# Nanobody substitutions against acetyltransferase PA3944

An arginine projects from a helix of the Pseudomonas aeruginosa acetyltransferase PA3944, placing a positive charge beside a patch of aromatic and aliphatic side chains. The binder at this site is a 125-residue nanobody. None of these designs has been made or assayed, so all structures and binding effects are predictions.

Target sequence: MNANLPPSAISELHGPRLLLRAWRDSDREAFAEMCADPQVMEFFPSVLDRAQSDALVDRVQAHFAERGYGPWALELPGEAAFIGFTGLFDVTMDVHFAPTVEIGWRLAPAYWGRGLAREAAETALDFAFERLRLPEVVAFTTPPNRRSWGLMERLGMRRDPAEDFDHPLLAADHPMRRHILYRVDAARWAER

Starting nanobody: EVQLVESGGGVVQPGGSLRLSCAASGFTFRVASFYWYRQAAGIERELIAAITSGGSTKYVDSVKGRFTISRDNSENTMYLQMNSLRAEDTGLYYCARKVKSFDFFLGLEKKYDSWGQGTLVTVSS

Computed backbone of the complex, before any changes:
Amino acid sequence: MNANLPPSAISELHGPRLLLRAWRDSDREAFAEMCADPQVMEFFPSVLDRAQSDALVDRVQAHFAERGYGPWALELPGEAAFIGFTGLFDVTMDVHFAPTVEIGWRLAPAYWGRGLAREAAETALDFAFERLRLPEVVAFTTPPNRRSWGLMERLGMRRDPAEDFDHPLLAADHPMRRHILYRVDAARWAER
Amino acid sequence: EVQLVESGGGVVQPGGSLRLSCAASGFTFRVASFYWYRQAAGIERELIAAITSGGSTKYVDSVKGRFTISRDNSENTMYLQMNSLRAEDTGLYYCARKVKSFDFFLGLEKKYDSWGQGTLVTVSS
């Protein structure tokens, strides 16, 4: 399904406190600091250097241009211009549940524990089901990442352990290769 | 193991038709993009047709309007319908999978290229 928007239009989404917006060049420095922070990147294969984090921003912008949605930059008006990202990305990897759309999030540590990731995720999921009319959204992470899968559960997403998988882009012996999968469909999201 | 197996080649007169098949196994078919290449004797392989996972197609000018690439995700098979064949269409026809796999949240990327053994098409007058 091709949910295209005009090339110059990216939906801004509003939560009670958050603005989910297009990325700006001014976000790149703060994003690079997050990607270089071992606390933020604890459950990811490695921290990233500036070239790597800039490449991710380029991929986000390409995804928005092609699909009309992506991981939005998070702004907290009146407090912080950039605190992280939340949003949607197409899953086309060689996994049993592709093709589909995943949701993910990552916030700078100063903004943890305030319900902001949940607010952003709920805002993005409302867009996914109400505007894009997706039948389902998935999320996946590693078992030790309790903060992340705890949020998936609070959002009403469900896990079936039979669907656990090995991430195809990590080596067979990589300690983070095993992932757990959560799903939420449109009907369940509507009933929350 | 990834396997791509072509079939349907043969000898045909100019103006004739052939349908090539590429049966795939060892990977998730529905997320892959597929390509047909051909190789005439003494010449490098040339891309002739491509189809994305979403079904969008592209063709080189020399086959446009005569060849149709298609896919059947339920049978894990890609096809090339070749009509109005010409002597210059003679060659070995290969199917290929070229996949660029990416995970934004982990920042990981990997490319996969896989090729079949080819099926011979001979157009003789």

Numbering is sequential along each chain and follows no antibody scheme. Initially, the binder's CDR3 lays Phe102, Phe104 and Phe105 against the hydrophobic patch and pairs Glu109 with that arginine, target Arg59. CDR1 meets the target loop around Asp94. Each mutant is built from and compared with the working design, the best one so far.

## 1. G107V

For binding to the target, G107V is predicted to be neutral. Gly107 in CDR3 only grazes target Leu56, whereas valine rests against both Leu48 and Leu56. CDR1 also gains contacts, but binder Phe102 loses target Leu56, so the valine may partly trade one contact for another. Glycine stays.

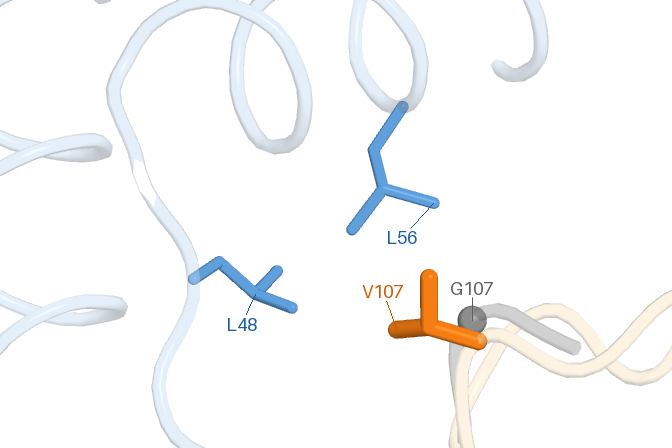
G107V beside target Leu48 and Leu56, with the old residue gray, the new one orange and target residues blue. Dashes in these pictures mark polar contacts in a single prediction; some don't hold up in repeat predictions, and the text doesn't count them.

## 2. F102D

The binder is altered by F102D, and its modelled grip stays about as it was. Phe102 in CDR3 lies against target Leu56, Arg59 and Phe89. Aspartate could complement the arginine, but this mutant cannot be placed reliably, so its contacts offer no explanation. It is set aside.

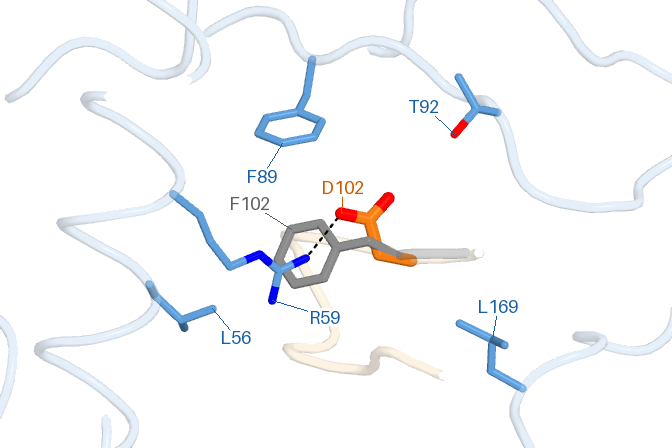
F102D with target Leu56, Arg59 and Phe89.

## 3. F102Q, D103M, F104L and L106V

With F102Q, D103M, F104L and L106V together, predicted binding is down. In the working design, binder Phe104 nestles among target Leu56, Val60, Pro71, Phe85 and Phe89. Binder Asp103 hydrogen-bonds to target His167, and binder Leu106 covers target Phe44, Pro45 and His167.

The mutant's geometry is uncertain. Losing two aromatic rings and a hydrogen-bonding carboxylate plausibly spoils the fit of CDR3, but no single substitution can be blamed. None is kept.

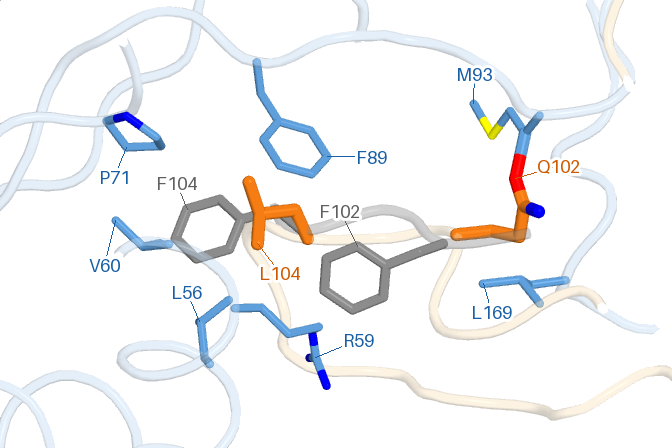
F104L and F102Q with target Leu56, Arg59, Val60, Pro71 and Phe89.

## 4. R30M, S101I, D103M and L108V

The combination of R30M, S101I, D103M and L108V is expected to disfavor binding. Methionine cannot reproduce the side-chain hydrogen bonds of binder Arg30, which reaches the backbone of target His96 and Ala98, or of binder Asp103. Valine shortens the binder side chain that meets target Leu169 and Leu170, while isoleucine adds bulk near target Met93. Without a dependable model of the complex, these remain possible causes. The working design stands.

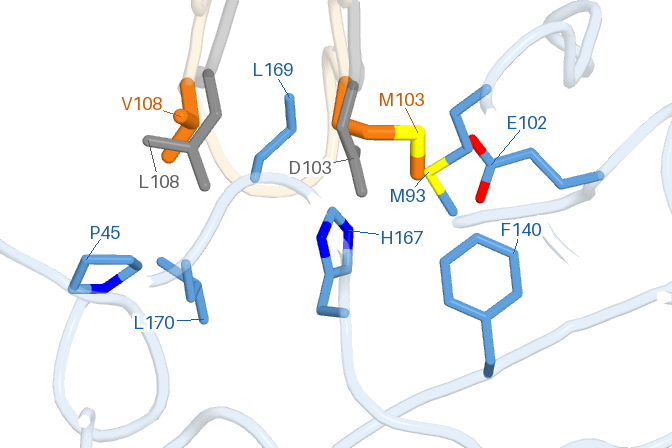
D103M and L108V with target Met93, Glu102, His167, Leu169 and Leu170.

## 5. L106F

The L106F mutant, set against the working design, is computed to be a roughly equivalent binder. The ring keeps leucine's contacts with target Phe44, Pro45 and His167 and extends to Leu170, Met176 and His179. This surface apparently accommodates a larger hydrophobic residue without rewarding it, and leucine stays.

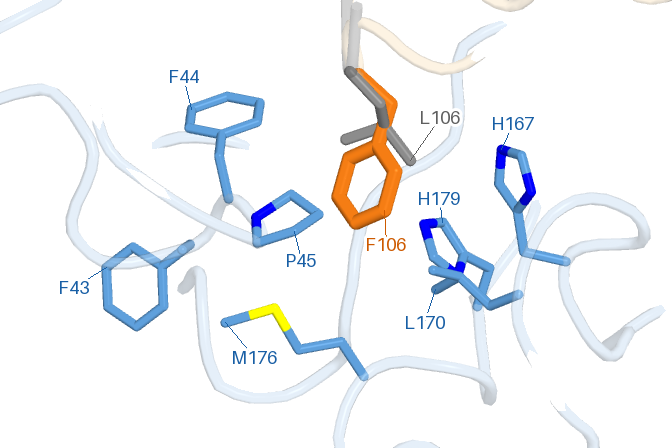
L106F with target Phe44, Pro45, His167, Leu170, Met176 and His179.

## 6. F105L

The binder with F105L is predicted to outbind the working design slightly. Phe105 in CDR3 touches target Phe85, Glu102 and Gly104. Leucine sits against target Phe85 and Phe89 and preserves the backbone hydrogen bond to target Arg106. Nearby, binder Leu106 gains target Leu170, while binder Phe102 loses target Phe89. The smaller side chain may settle more easily against the aromatic patch. F105L is carried forward.

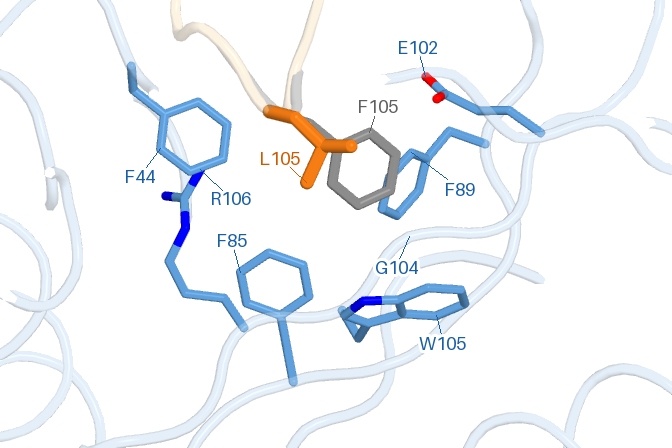
F105L with target Phe85, Phe89, Glu102, Gly104 and Arg106.

## 7. T28I, R30G, A32S and K110R

Taken together, T28I, R30G, A32S and K110R are neutral for predicted binding. In CDR1, Ile28 replaces hydrogen bonds to target Asp94 with packing against Asp94 and Val95. Binder Gly30 gives up arginine's contacts, and Ser32 only brushes target Asp94. In CDR3, Arg110 retains target Leu169 and adds a hydrogen bond to the backbone of Pro168. Gains and losses may cancel, or each may be small. The set is not adopted.

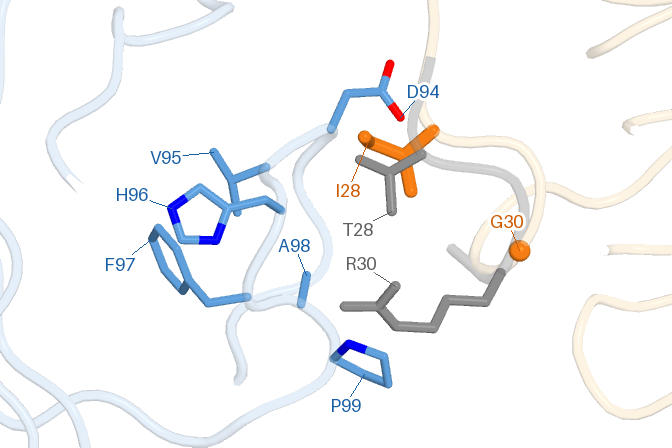
T28I and R30G along the target loop from Asp94 to Pro99.

## 8. F102D with Leu105 present

F102D is now applied to the design carrying Leu105, and the computed grip is again little changed. Binder Asp102 gives up target Leu56 and forms a salt bridge with target Arg59, while binder Glu109 loses its own bridge to that arginine. One acid seems simply to replace the other as its partner. Phenylalanine stays.

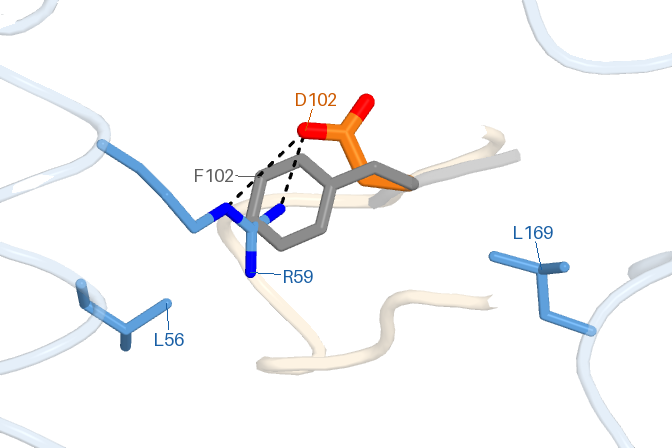
F102D with target Leu56, Arg59 and Leu169.

## 9. V99L

For V99L, predicted binding is up. Val99 in CDR3 has no lasting contact with the target, but the longer leucine reaches target Asp94. Binder Ser101 also settles against target Met93 and Leu169, suggesting that some of the benefit comes from how the loop is seated. V99L joins the working design.

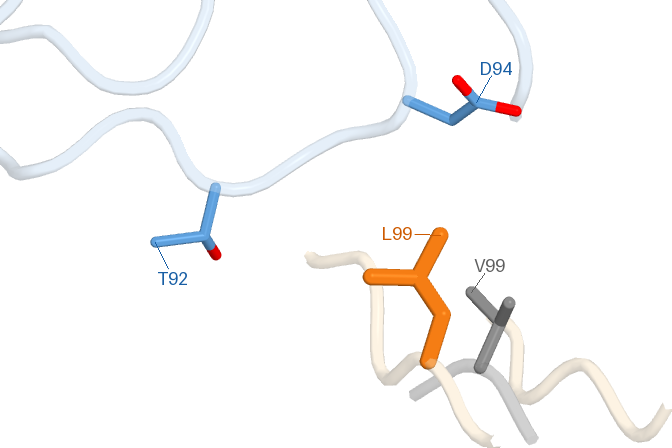
V99L with target Thr92 and Asp94.

## 10. S101I

S101I, within CDR3, disfavors binding in the model. Isoleucine meets target Met93 and Leu169 just as serine does, and binder Leu105 gains target Gly104. However, binder Arg30 loses target Pro99, and binder Val31 loses target Thr92 and Ala98. A bulky, branched side chain here may push CDR1 away from the target loop. Serine is retained.

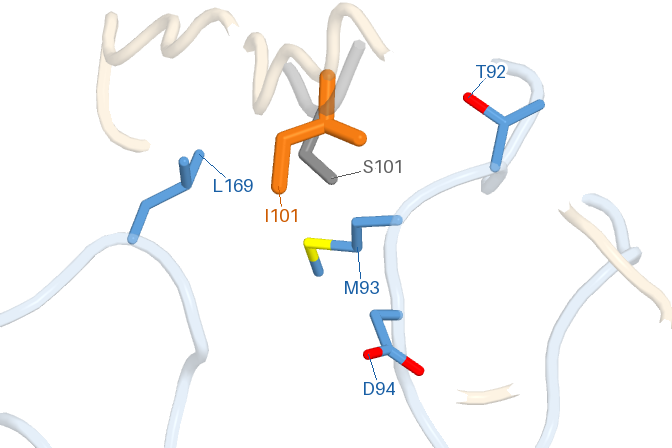
S101I with target Thr92, Met93, Asp94 and Leu169.

## 11. V31I

Set against the working design, V31I is predicted to bind about equally well. Val31 in CDR1 touches target Thr92, Ala98 and Pro99, whereas isoleucine touches Asp94 and Ala98. Other contacts shift both ways, including the loss of binder Leu99's contact with target Asp94. The extra carbon appears only to redistribute packing, and valine stays.

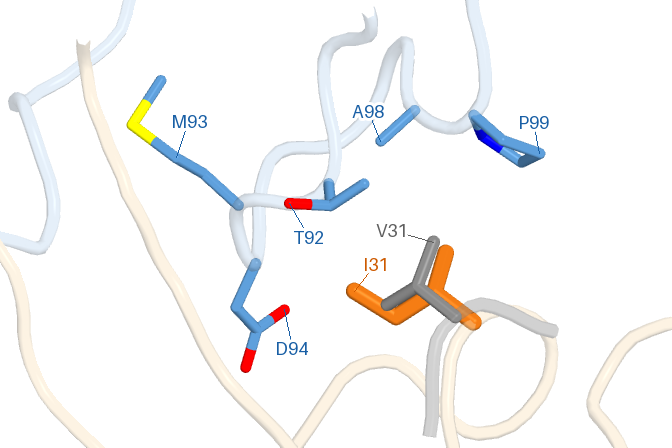
V31I with target Thr92, Asp94, Ala98 and Pro99.

## 12. T28A

The binder with T28A roughly matches the working design in computed binding. Alanine loses threonine's side-chain hydrogen bonds to target Asp94 and the Val95 backbone, but lies against Asp94 and still bonds to it through its own backbone. The hydroxyl seems dispensable, perhaps because water can satisfy the same partners. The substitution is not kept.

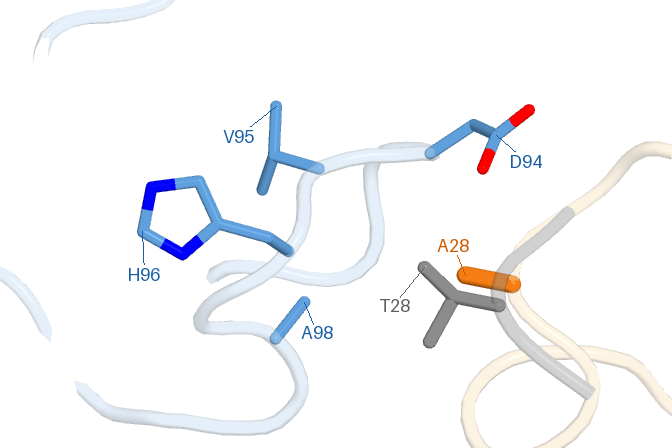
T28A with target Asp94, Val95, His96 and Ala98.

## 13. T28I, R30G, S101A and K111E

For predicted binding, the set T28I, R30G, S101A and K111E is slightly beneficial. Binder Ile28 keeps the backbone hydrogen bond to target Asp94 and leans on Asp94 and Val95. Binder Gly30 gives up target Pro99, and binder Ala101 holds target Met93 but loses Leu169. Binder position 111 makes no persistent contact as either lysine or glutamate.

T28I and R30G also appear in the neutral seventh mutant, and the gain cannot be assigned to any one substitution. All four are carried forward.

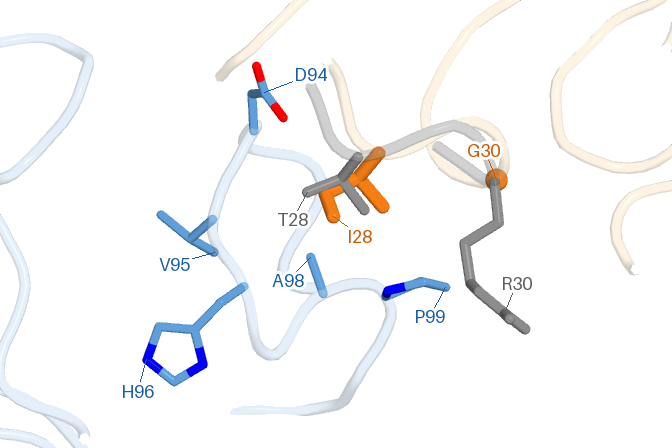
T28I and R30G with target Asp94, Val95, His96, Ala98 and Pro99.

## 14. F27Y, I28R, F102H and F104S

The binder is altered by F27Y, I28R, F102H and F104S, and its predicted grip loosens greatly. No trustworthy placement emerges. Serine is too small and polar to replace binder Phe104 in the hydrophobic patch, which makes F104S a reasonable suspect. However, the other substitutions change residues facing target Asp94, Val95, Leu56 and Arg59, and may contribute. All are discarded.

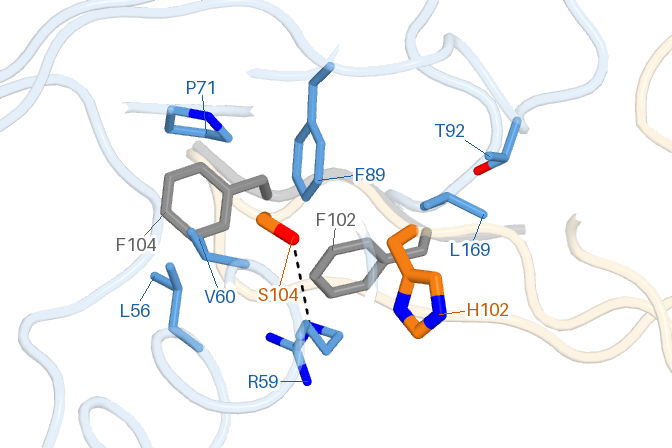
F104S and F102H with target Leu56, Arg59, Val60, Pro71 and Phe89.

## 15. G54R

The prediction for G54R is that binding goes up. Gly54 in CDR2 makes no stable contact, whereas arginine forms a salt bridge with target Asp90 and lies along target Arg67. The new ion pair and packing probably outweigh repulsion between the arginines, whose flat guanidinium groups can tolerate close approach. G54R enters the working design.

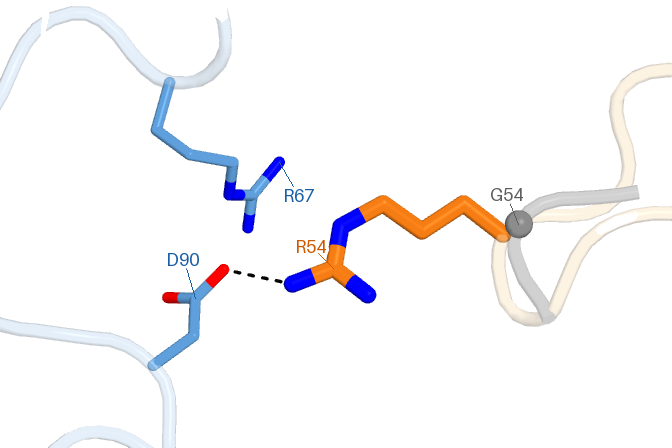
G54R with target Arg67 and Asp90.

## 16. F27R

F27R, within CDR1, is computed to disfavor binding strongly. Binder Phe27 only skims target Asp94. Arginine forms a salt bridge to it, hydrogen-bonds to the target Val95 backbone and touches Val95 and His96. Meanwhile, binder Ile28 loses its backbone bond to target Asp94 and its contact with Val95, and binder Val31 loses target Thr92.

Phenylalanine at this position often supports the fold of CDR1, so the new contacts may come at the cost of loop shape. Phe27 stays.

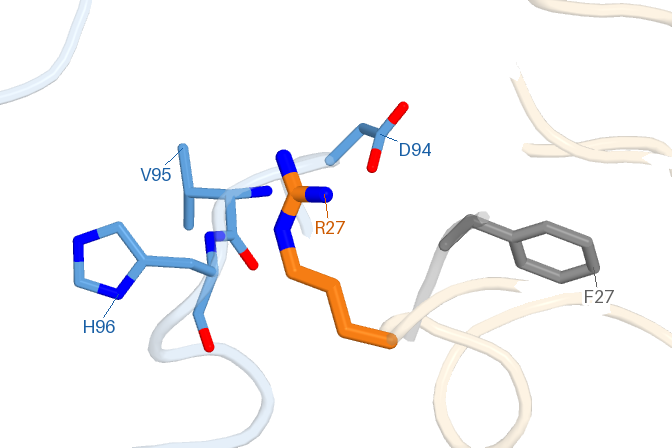
F27R with target Asp94, Val95 and His96, the old binder superimposed on the new pose.

## 17. R54D

The R54D mutant is predicted to be a weaker binder than the working design. Aspartate loses the contacts with target Asp90 and Arg67. Although its charge complements Arg67, it is probably too short to pair with it, or is repelled by Asp90. Binder Arg54 is retained.

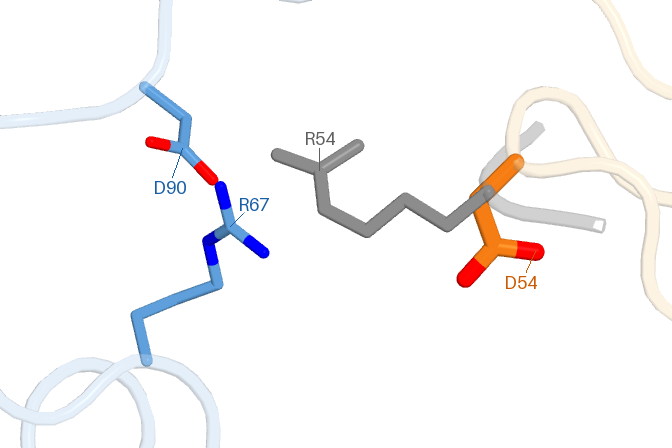
R54D with target Arg67 and Asp90.

## The final design and what the target favors

The best design is the fifteenth mutant, which carries T28I, R30G, G54R, V99L, S101A, F105L and K111E. Its predicted binding is far better than that of the starting nanobody, with moderate confidence in the modelled interface.

Final sequence: EVQLVESGGGVVQPGGSLRLSCAASGFIFGVASFYWYRQAAGIERELIAAITSRGSTKYVDSVKGRFTISRDNSENTMYLQMNSLRAEDTGLYYCARKLKAFDFLLGLEKEYDSWGQGTLVTVSS

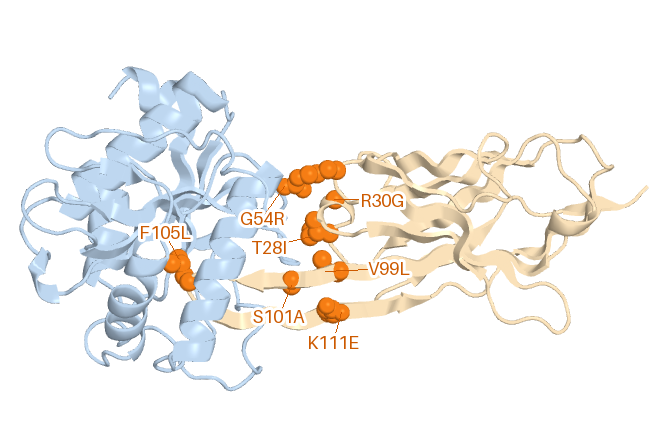
The final complex, with the target pale blue, the binder pale orange and side chains that differ from the start as orange spheres.

The predictions favor a largely hydrophobic CDR3, with Phe104 and Leu105 against the patch around target Phe85, and Leu106 and Leu108 against the target loop from His167 to Leu170. Binder Phe104 and Asp103 are worth preserving, although they change only in combinations, all of them unfavorable. Leucine is preferred to valine at binder position 99, and serine or alanine suits position 101. Position 102 accepts phenylalanine or aspartate, and target Arg59 can pair with an acid at either binder position 102 or 109.

Outside CDR3, the predictions favor arginine at binder position 54, facing target Asp90, and a CDR1 that retains Phe27 and holds the backbone of residue 28 near target Asp94. They argue against isoleucine at binder position 101, aspartate at 54 and arginine at 27. Extra bulk at binder positions 31, 106 or 107 brings no predicted gain, so each new contact should be weighed against those it displaces.